Side-chain replacements in a minibinder against a MIP18 family-like protein

The target is a MIP18 family-like domain-containing protein from Lactobacillales.

Target sequence: MNQHYNIQFHDQAIGREKEILDLLTKVIDPELGIDIVNMGLIYEVTLDEAGKCSVIMTLTTMGCPLVDYIVGDIKFALEHLPGVETVECQITFDPPWDLTKMSRYARIALGIPMNG

Starting binder sequence: GPSFFFRFPNLIIVLDLMSLPALRRLLRMYNERADEYAERRGDPEGLRMFEAFTEMAAVARAVLERREREQQ

Backbone model:
Amino acid sequence: MNQHYNIQFHDQAIGREKEILDLLTKVIDPELGIDIVNMGLIYEVTLDEAGKCSVIMTLTTMGCPLVDYIVGDIKFALEHLPGVETVECQITFDPPWDLTKMSRYARIALGIPMNG
Amino acid sequence: GPSFFFRFPNLIIVLDLMSLPALRRLLRMYNERADEYAERRGDPEGLRMFEAFTEMAAVARAVLERREREQQ
Repeated sequence: MNQHYNIQFHDQAIGREKEILDLLTKVIDPELGIDIVNMGLIYEVTLDEAGKCSVIMTLTTMGCPLVDYIVGDIKFALEHLPGVETVECQITFDPPWDLTKMSRYARIALGIPMNG
Repeated sequence: GPSFFFRFPNLIIVLDLMSLPALRRLLRMYNERADEYAERRGDPEGLRMFEAFTEMAAVARAVLERREREQQ
């Protein structure tokens, strides 16, 4: 995969980035119909030695009414990853999302002009 | 109105920039999702999802109609 994703991987997630991203790209943001990785919503993924997988992520909108839908799909996507016992998500707006976080792939899919 | 802008500021920005074919596809998706949840409105999650997709559809339709007028 030649896409650059500005995502920090920690602990046991290091060395498993492609595996984790392949699963997370199955989770679709229902607001724009683009997967959450290409939307730029995922900031950090940690997998500790006890099997706790922690996903630090953002949303396009503070107070998003769809947050439980997205979090539920993340948990479903990652719960079968070997070494994962539990999955939790932390929502942050520091930094807030903006459209520059969308990948080139997402921009092409939506027909958004490339960054100037 | 102005409540849509403050509620969905990033969505409106993206809708305004996306291609018209992509915007039409997204509006169809919102309407289909709202229809799927319409019969589940008695359940709190179902109601929340129905209201969200209905509201997003209204925003997308308004943006699409404005952009189509400007295209002429």

Every structure and outcome here is a computer prediction, with nothing measured at the bench.

We begin with N10D+A22P+M56E in the binder. N10 hydrogen-bonds to the backbone of target T60 and rests against target W97, A22 meets target L110, and M56 lies across target E31 and L66. Predicted affinity is much lower, so the starting design remains the parent sequence. D10 loses the hydrogen bond, and E56 leaves L66 while bringing its negative charge close to E31. P22 keeps its contact, although proline can strain a helix. Any of these could contribute.

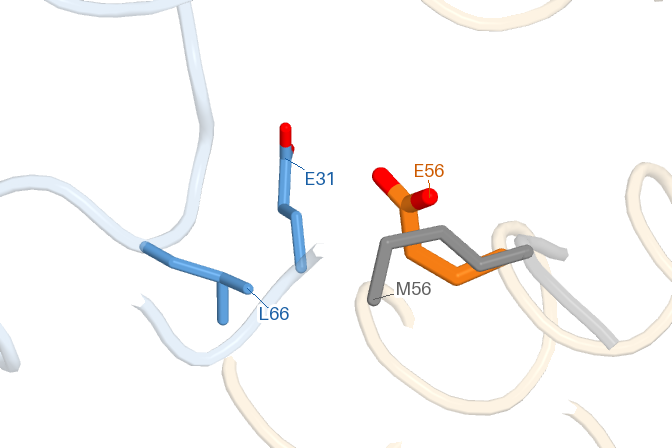
M56E beside target E31 and L66, with the old side chain gray, the new one orange and target residues blue. Here and below, any dashes link polar atoms that lie close in one sampled model; the text follows the consensus of the predictions, so the two can differ.

Round two is R25S+L26E+F53A. Binder R25 grazes target A109, L26 sits against target L32, and F53 covers target P30. The result is a far lower predicted affinity. S25 and A53 make no lasting contact, and E26 presses a carboxylate against the leucine. Uncovering the proline and placing charge on a greasy surface are both plausible costs.

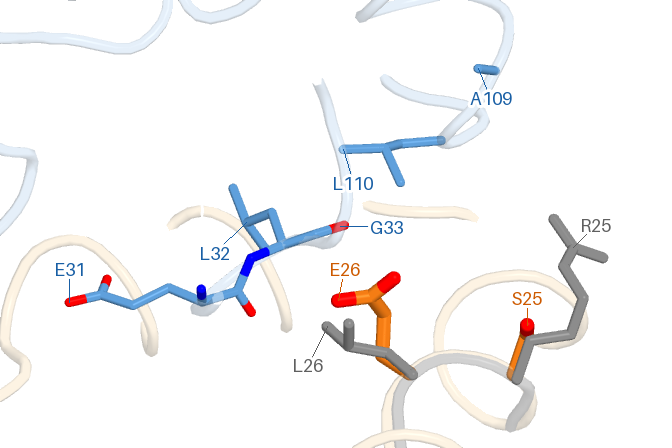
L26E and R25S with target E31, L32, G33, A109 and L110.

Next comes L11H+S19I+Y37F. Binder L11 touches target E31 and L32, S19 pairs its backbone with those of target L110 and G111, and Y37 brushes target Y69. Again, predicted affinity is much lower. H11 hydrogen-bonds to E31 but gives up L32, I19 loses the backbone bond to G111, and F37 changes little. The new polar contact seems poor compensation for the lost packing and loop pairing.

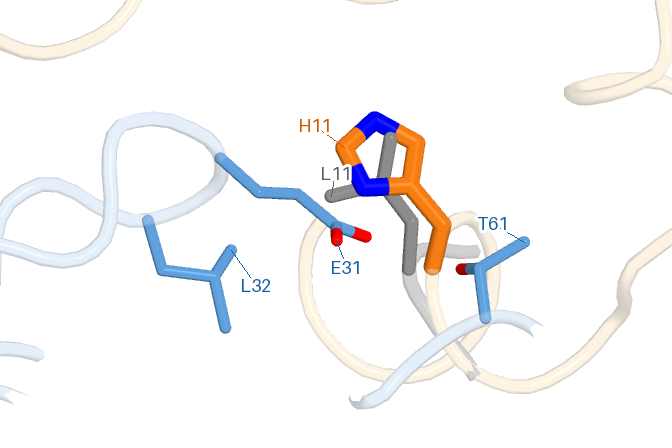
L11H near target E31, L32 and T61.

In round four we try L17M+Y30R+A52Y. Binder L17 contacts target I112, Y30 lies along target E31 and bonds to its backbone, and A52 nestles against target P65 and L66. This design has lower predicted affinity. M17 additionally reaches target P113, R30 keeps the bond without the packing, and Y52 hydrogen-bonds to E31. However, binder N10 trades its T60 bond for one to target W97, and M56 leaves L66. A bulky ring at 52 may be displacing its neighbours.

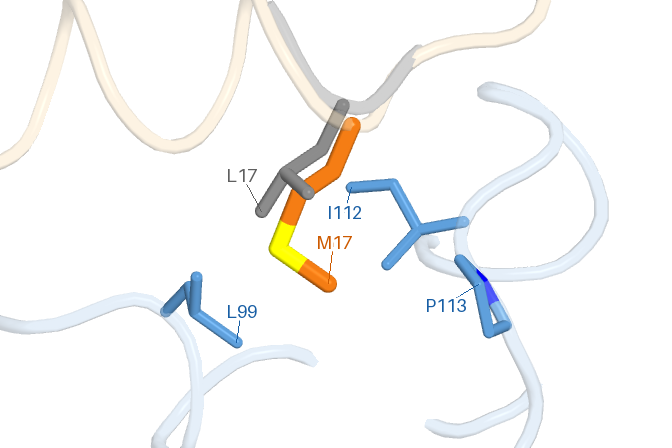
L17M with target L99, I112 and P113.

Now consider A22S+L26F+R48N. Binder A22 and L26 meet target L110 and L32, respectively, while R48 leans on target P65 and forms a salt bridge with target D68. Predicted affinity comes out lower. S22 lets go of L110, which the larger F26 now reaches, and N48 exchanges the salt bridge for a bond to the P65 backbone. Binder S19 also loses its bond to L110, so the fit around that leucine may be disturbed.

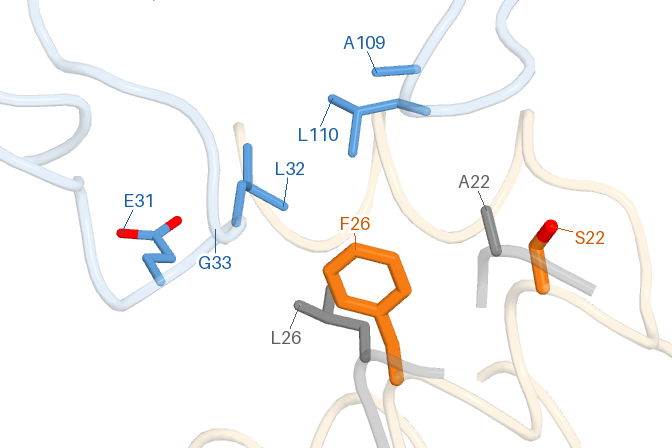
L26F and A22S with target E31, L32, G33, A109 and L110.

Round six makes G1N+R48G+F53Y. Binder G1 has no stable partner, R48 engages target P65 and D68, and F53 rests on target P30. Relative to the parent sequence, predicted affinity is lower. N1 and G48 stay clear of the target, and Y53 hydrogen-bonds to the P30 backbone in place of packing. The lost salt bridge is a tempting explanation, but this round cannot separate it from the other changes.

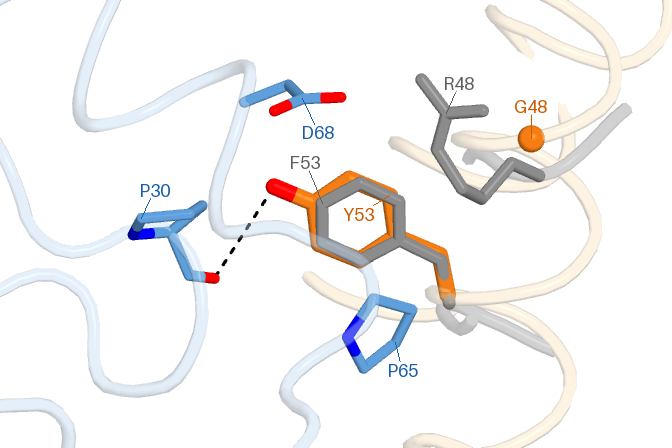
F53Y and R48G with target P30, P65 and D68.

Then we have Y30H+R48G+A58I. Binder Y30 contacts target E31 and bonds to its backbone, R48 again starts with its salt bridge, and A58 is off the interface. Predicted affinity is essentially unchanged, and the parent sequence stays. H30 preserves the backbone bond, while G48 and I58 make no lasting contact. Unless the other replacements compensate, the salt bridge is dispensable, which weakens our explanation for round six.

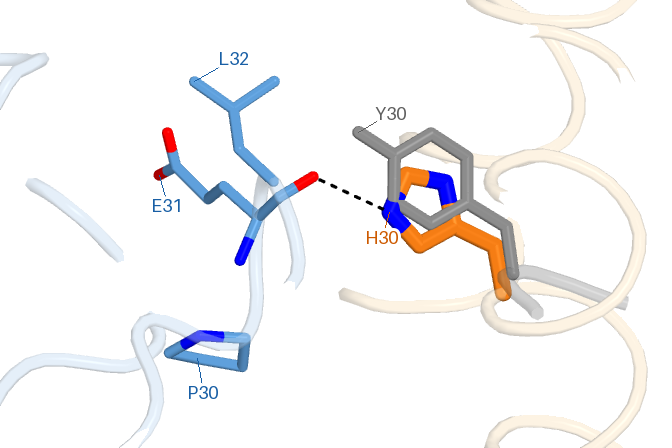
Y30H beside target P30, E31 and L32.

Round eight brings S19L+M29K+R48E. Binder S19 pairs with the backbone of target L110 and G111, M29 lies over target G33, and R48 meets target P65 and D68. Here predicted affinity is far lower. L19 still touches G111 but loses the backbone pairing, and binder A22 slips off L110. K29 disengages, and E48 keeps only P65. As in round three, a bulky residue at 19 accompanies poorer pairing, though reversing the charge near D68 may also hurt.

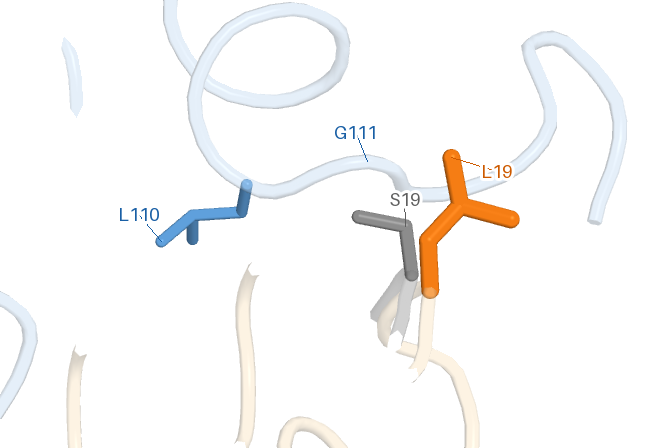
S19L next to target L110 and G111.

We turn to L11Q+L17I+M56R. Binder L11 sits on target E31 and L32, L17 on target I112, and M56 on target E31 and L66. The model predicts lower affinity. Yet the old contacts persist, Q11 adds a bond to the E31 backbone, and R56 forms a salt bridge with E31. The contacts do not explain the loss; perhaps these polar groups cost more to strip of water than their bonds repay.

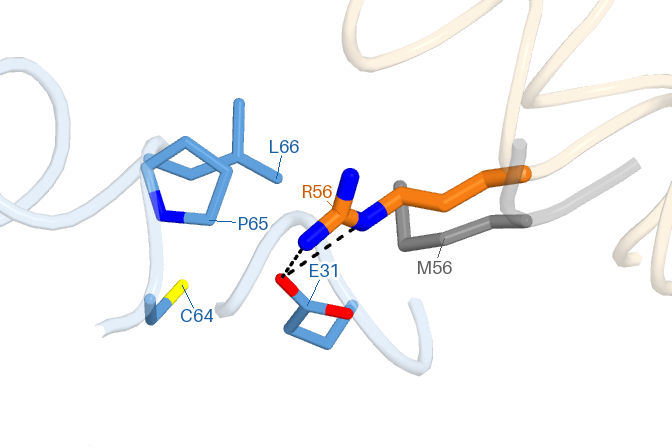
M56R among target E31, C64, P65 and L66.

Round ten is R7I+F8W+A22E. Binder R7 skims target T61, F8 skims target E31 and T61, and A22 touches target L110. Predicted affinity is about level with the parent sequence, which we keep. I7 remains marginal, W8 settles against E31 and target P65, and E22 still meets L110. These positions appear fairly accommodating, and extra contact need not bring a gain.

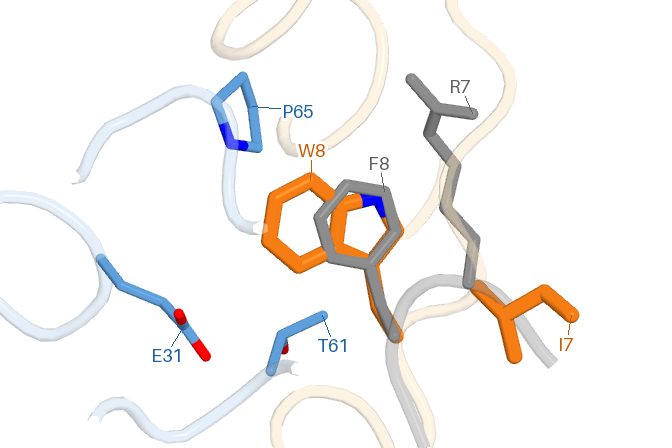
F8W and R7I with target E31, T61 and P65.

Next is Y30H+F53Y+M56F. Binder Y30 bonds to the backbone of target E31, F53 covers target P30, and M56 spans target E31 and L66. Predicted affinity is higher, and this design becomes the parent sequence. H30 keeps the bond, Y53 rests on P30, and F56 adds P30 to the methionine's contacts. A flat, nonpolar ring plausibly fills this site better. Y30H and F53Y have each appeared without a gain, which points toward F56, but no variant isolates it.

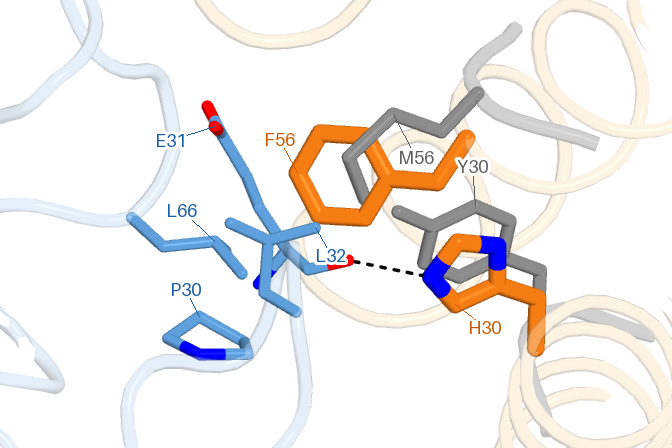
M56F and Y30H with target P30, E31, L32 and L66.

On that background, round twelve makes R7E+F8L+F56N. Binder R7 grazes target T61, F8 now rests against it, and F56 contacts target P30, E31 and L66. We get a much lower predicted affinity. E7 loses contact, L8 only brushes T61 and target M62, and N56 leaves P30 and scarcely reaches the others. This fits a need for nonpolar bulk at 56, although the ring at 8 disappears too.

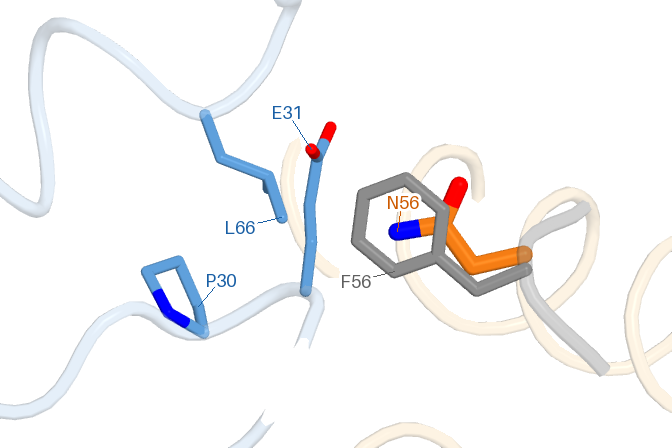
F56N near target P30, E31 and L66.

Round thirteen tries F8Y+L15A+M29R. Binder F8 lies against target T61, L15 has faint contact with target L32, and M29 covers target G33. This time predicted affinity is higher, so all three replacements enter the parent sequence. Y8 keeps T61, A15 withdraws, and R29 retains G33 while hydrogen-bonding to the backbone of target P30. Binder L11 and H30 also settle against target E31, and E45 against target Y69. Arginine's reach to a backbone carbonyl may help where lysine made no contact, but the credit belongs to the set.

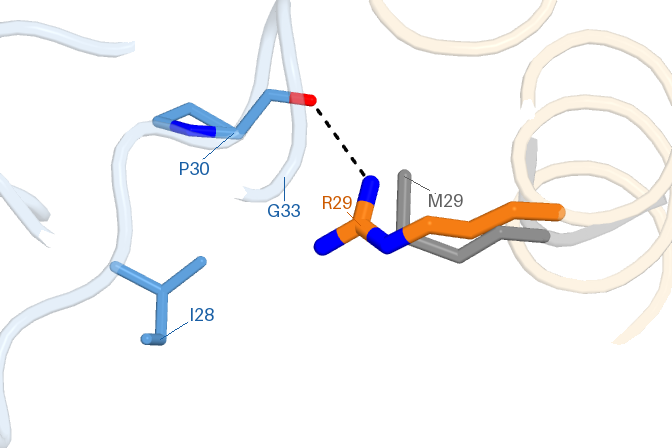
M29R with target I28, P30 and G33.

Now we make I13A+L17M+F56W. Binder I13 brushes target L99, L17 meets target I112, and F56 spans target P30, E31 and L66. Predicted affinity barely moves, so the parent sequence is retained. A13 remains marginal, M17 adds target P113, and W56 keeps the phenylalanine's partners. Meanwhile binder A52 loses target P65 and Y53 loses P30. The larger ring seems to fit, perhaps at its neighbours' expense.

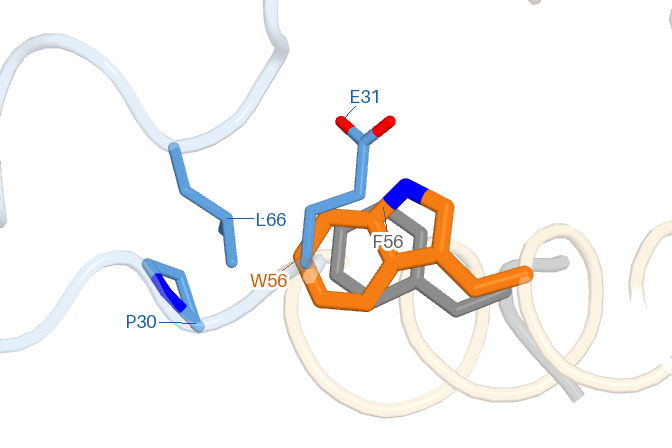
F56W against target P30, E31 and L66.

Round fifteen is A22L+R48A+M49A. Binder A22 touches target L110, R48 by now only skims target P65, L66 and Y69, and M49 rests on L66 and Y69. There is no appreciable change in predicted affinity, and nothing is carried forward. L22 keeps L110, A48 stays peripheral, and A49 keeps Y69 alone. Binder L11 also loses target L32, and S19 its bond to L110. Long side chains at 48 and 49 look optional, and individual contacts can evidently lapse without a net penalty.

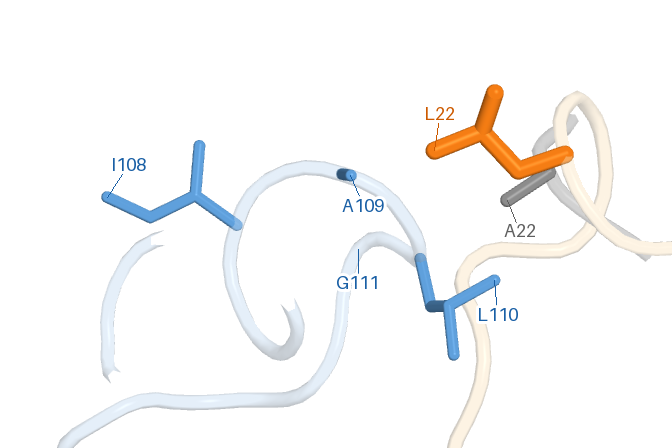
A22L beside target I108, A109, L110 and G111.

We continue with I13L+S19H+Y53W. Binder I13 grazes target L99, S19 pairs with the backbone of target L110 and G111, and Y53 now contacts both target P30 and L66. For this combination, predicted affinity is lower. L13 disengages, H19 loses the bond to L110, and W53 keeps its partners, while binder H30 stops packing against target E31. Every larger residue tried at 19 accompanies a loss, suggesting that serine suits this loop's geometry.

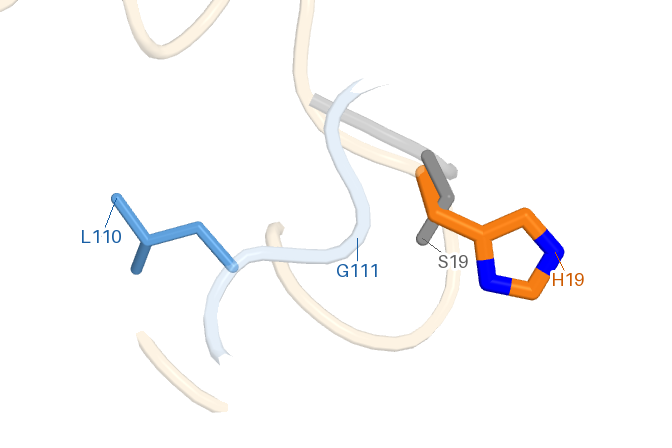
S19H with target L110 and G111.

Round seventeen introduces L17F+H30I+Y53V. Binder L17 touches target I112, H30 lies along target E31 and bonds to its backbone, and Y53 covers target P30 and L66. Predicted affinity ends up far lower. F17 gains target L99, but I30 has no side-chain hydrogen-bond donor and V53 falls short of the target. Binder L11 and V14 also lose target L32. Much of the grip on the target's P30 to L32 loop is gone, which probably outweighs the added contact.

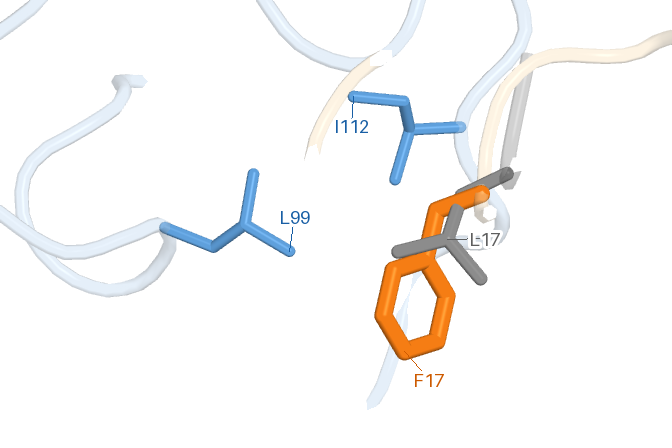
L17F near target L99 and I112.

Then comes V14I+L17E+Y53L. Binder V14 contacts target L32 and W97, L17 meets target I112, and Y53 rests on target P30 and L66. Once more, the affinity prediction is lower. I14 keeps its partners, E17 places a charge against the isoleucine, and L53 only grazes P30, while binder R29 loses its bond there. Like alanine and valine, leucine seems a poor substitute for a ring at 53, though the charge at 17 may share the blame.

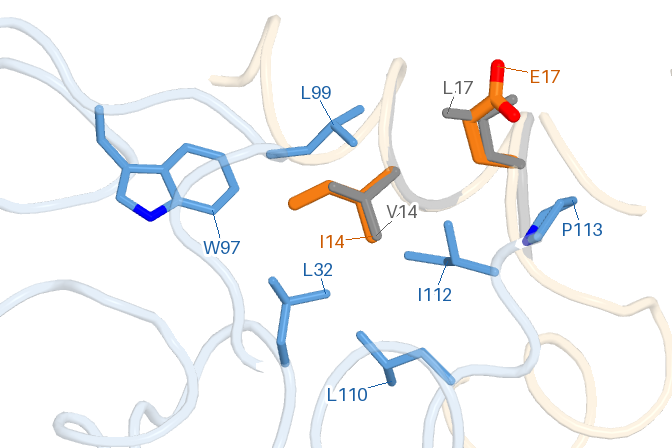
V14I and L17E with target L32, W97, L99, L110, I112 and P113.

Round nineteen makes R7A+L11E+E45D. Binder R7 brushes target T61, L11 sits against target E31 and L32, and E45 leans on target Y69. Predicted affinity is lower than for the parent sequence. A7 stays marginal, D45 hydrogen-bonds to Y69, and E11 bonds to target T60 and T61. But E11 also abandons L32 and approaches the like charge of E31, which probably costs more than the new bonds return.

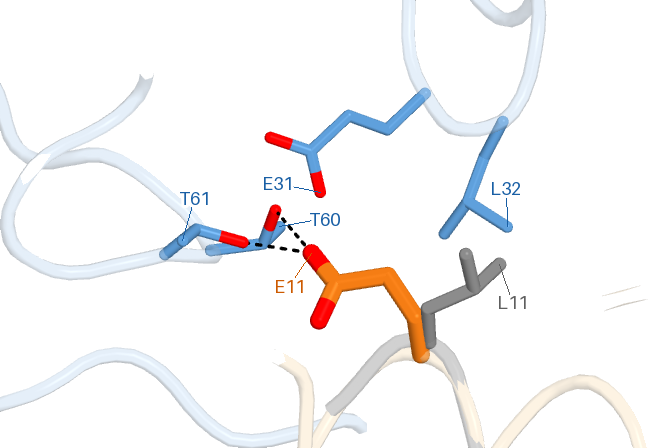
L11E among target E31, L32, T60 and T61.

The best design overall is the one from round thirteen, carrying F8Y+L15A+M29R+Y30H+F53Y+M56F. Its modelled interface is confident, and its predicted affinity is much higher than that of the starting design.

Final binder sequence: GPSFFFRYPNLIIVADLMSLPALRRLLRRHNERADEYAERRGDPEGLRMFEAYTEFAAVARAVLERREREQQ

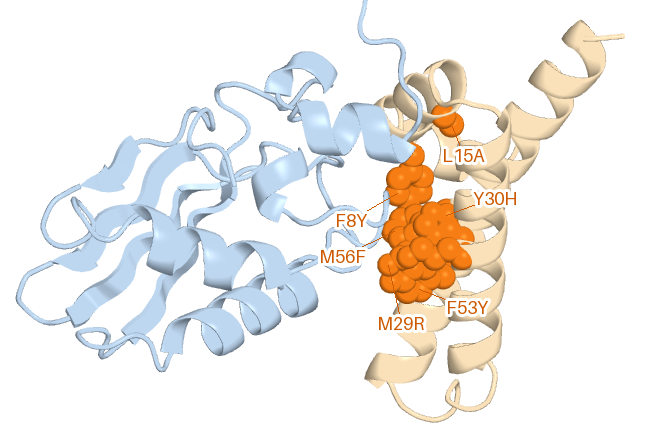
The whole final complex, with the target pale blue, the binder pale orange and side chains that differ from the start as orange spheres.

So what does this target want? Since the replacements always come in groups, we are reading patterns. The predictions favor nonpolar cover around the target's P30 to L32 loop and L66: aromatic rings at binder positions 53 and 56, leucines at 11 and 26, and valine at 14. They favor hydrogen-bond donors that reach this loop's backbone, as binder R29 and H30 do.

Around that centre, the predictions favor keeping binder N10 by target T60 and W97, a ring at 8 by target T61, a small residue at 52 by target P65, leucine or methionine at 17 against target I112, and serine at 19 for backbone pairing with target L110 and G111. Binder positions 22, 48 and 49 seem more forgiving.

They disfavor acidic side chains at binder positions 11, 17, 26 and 56, bulk at 19, and loss of the ring at 53. Target E31 may look like an invitation to add polar partners at 11 or 56, but every design that does so has lower predicted affinity.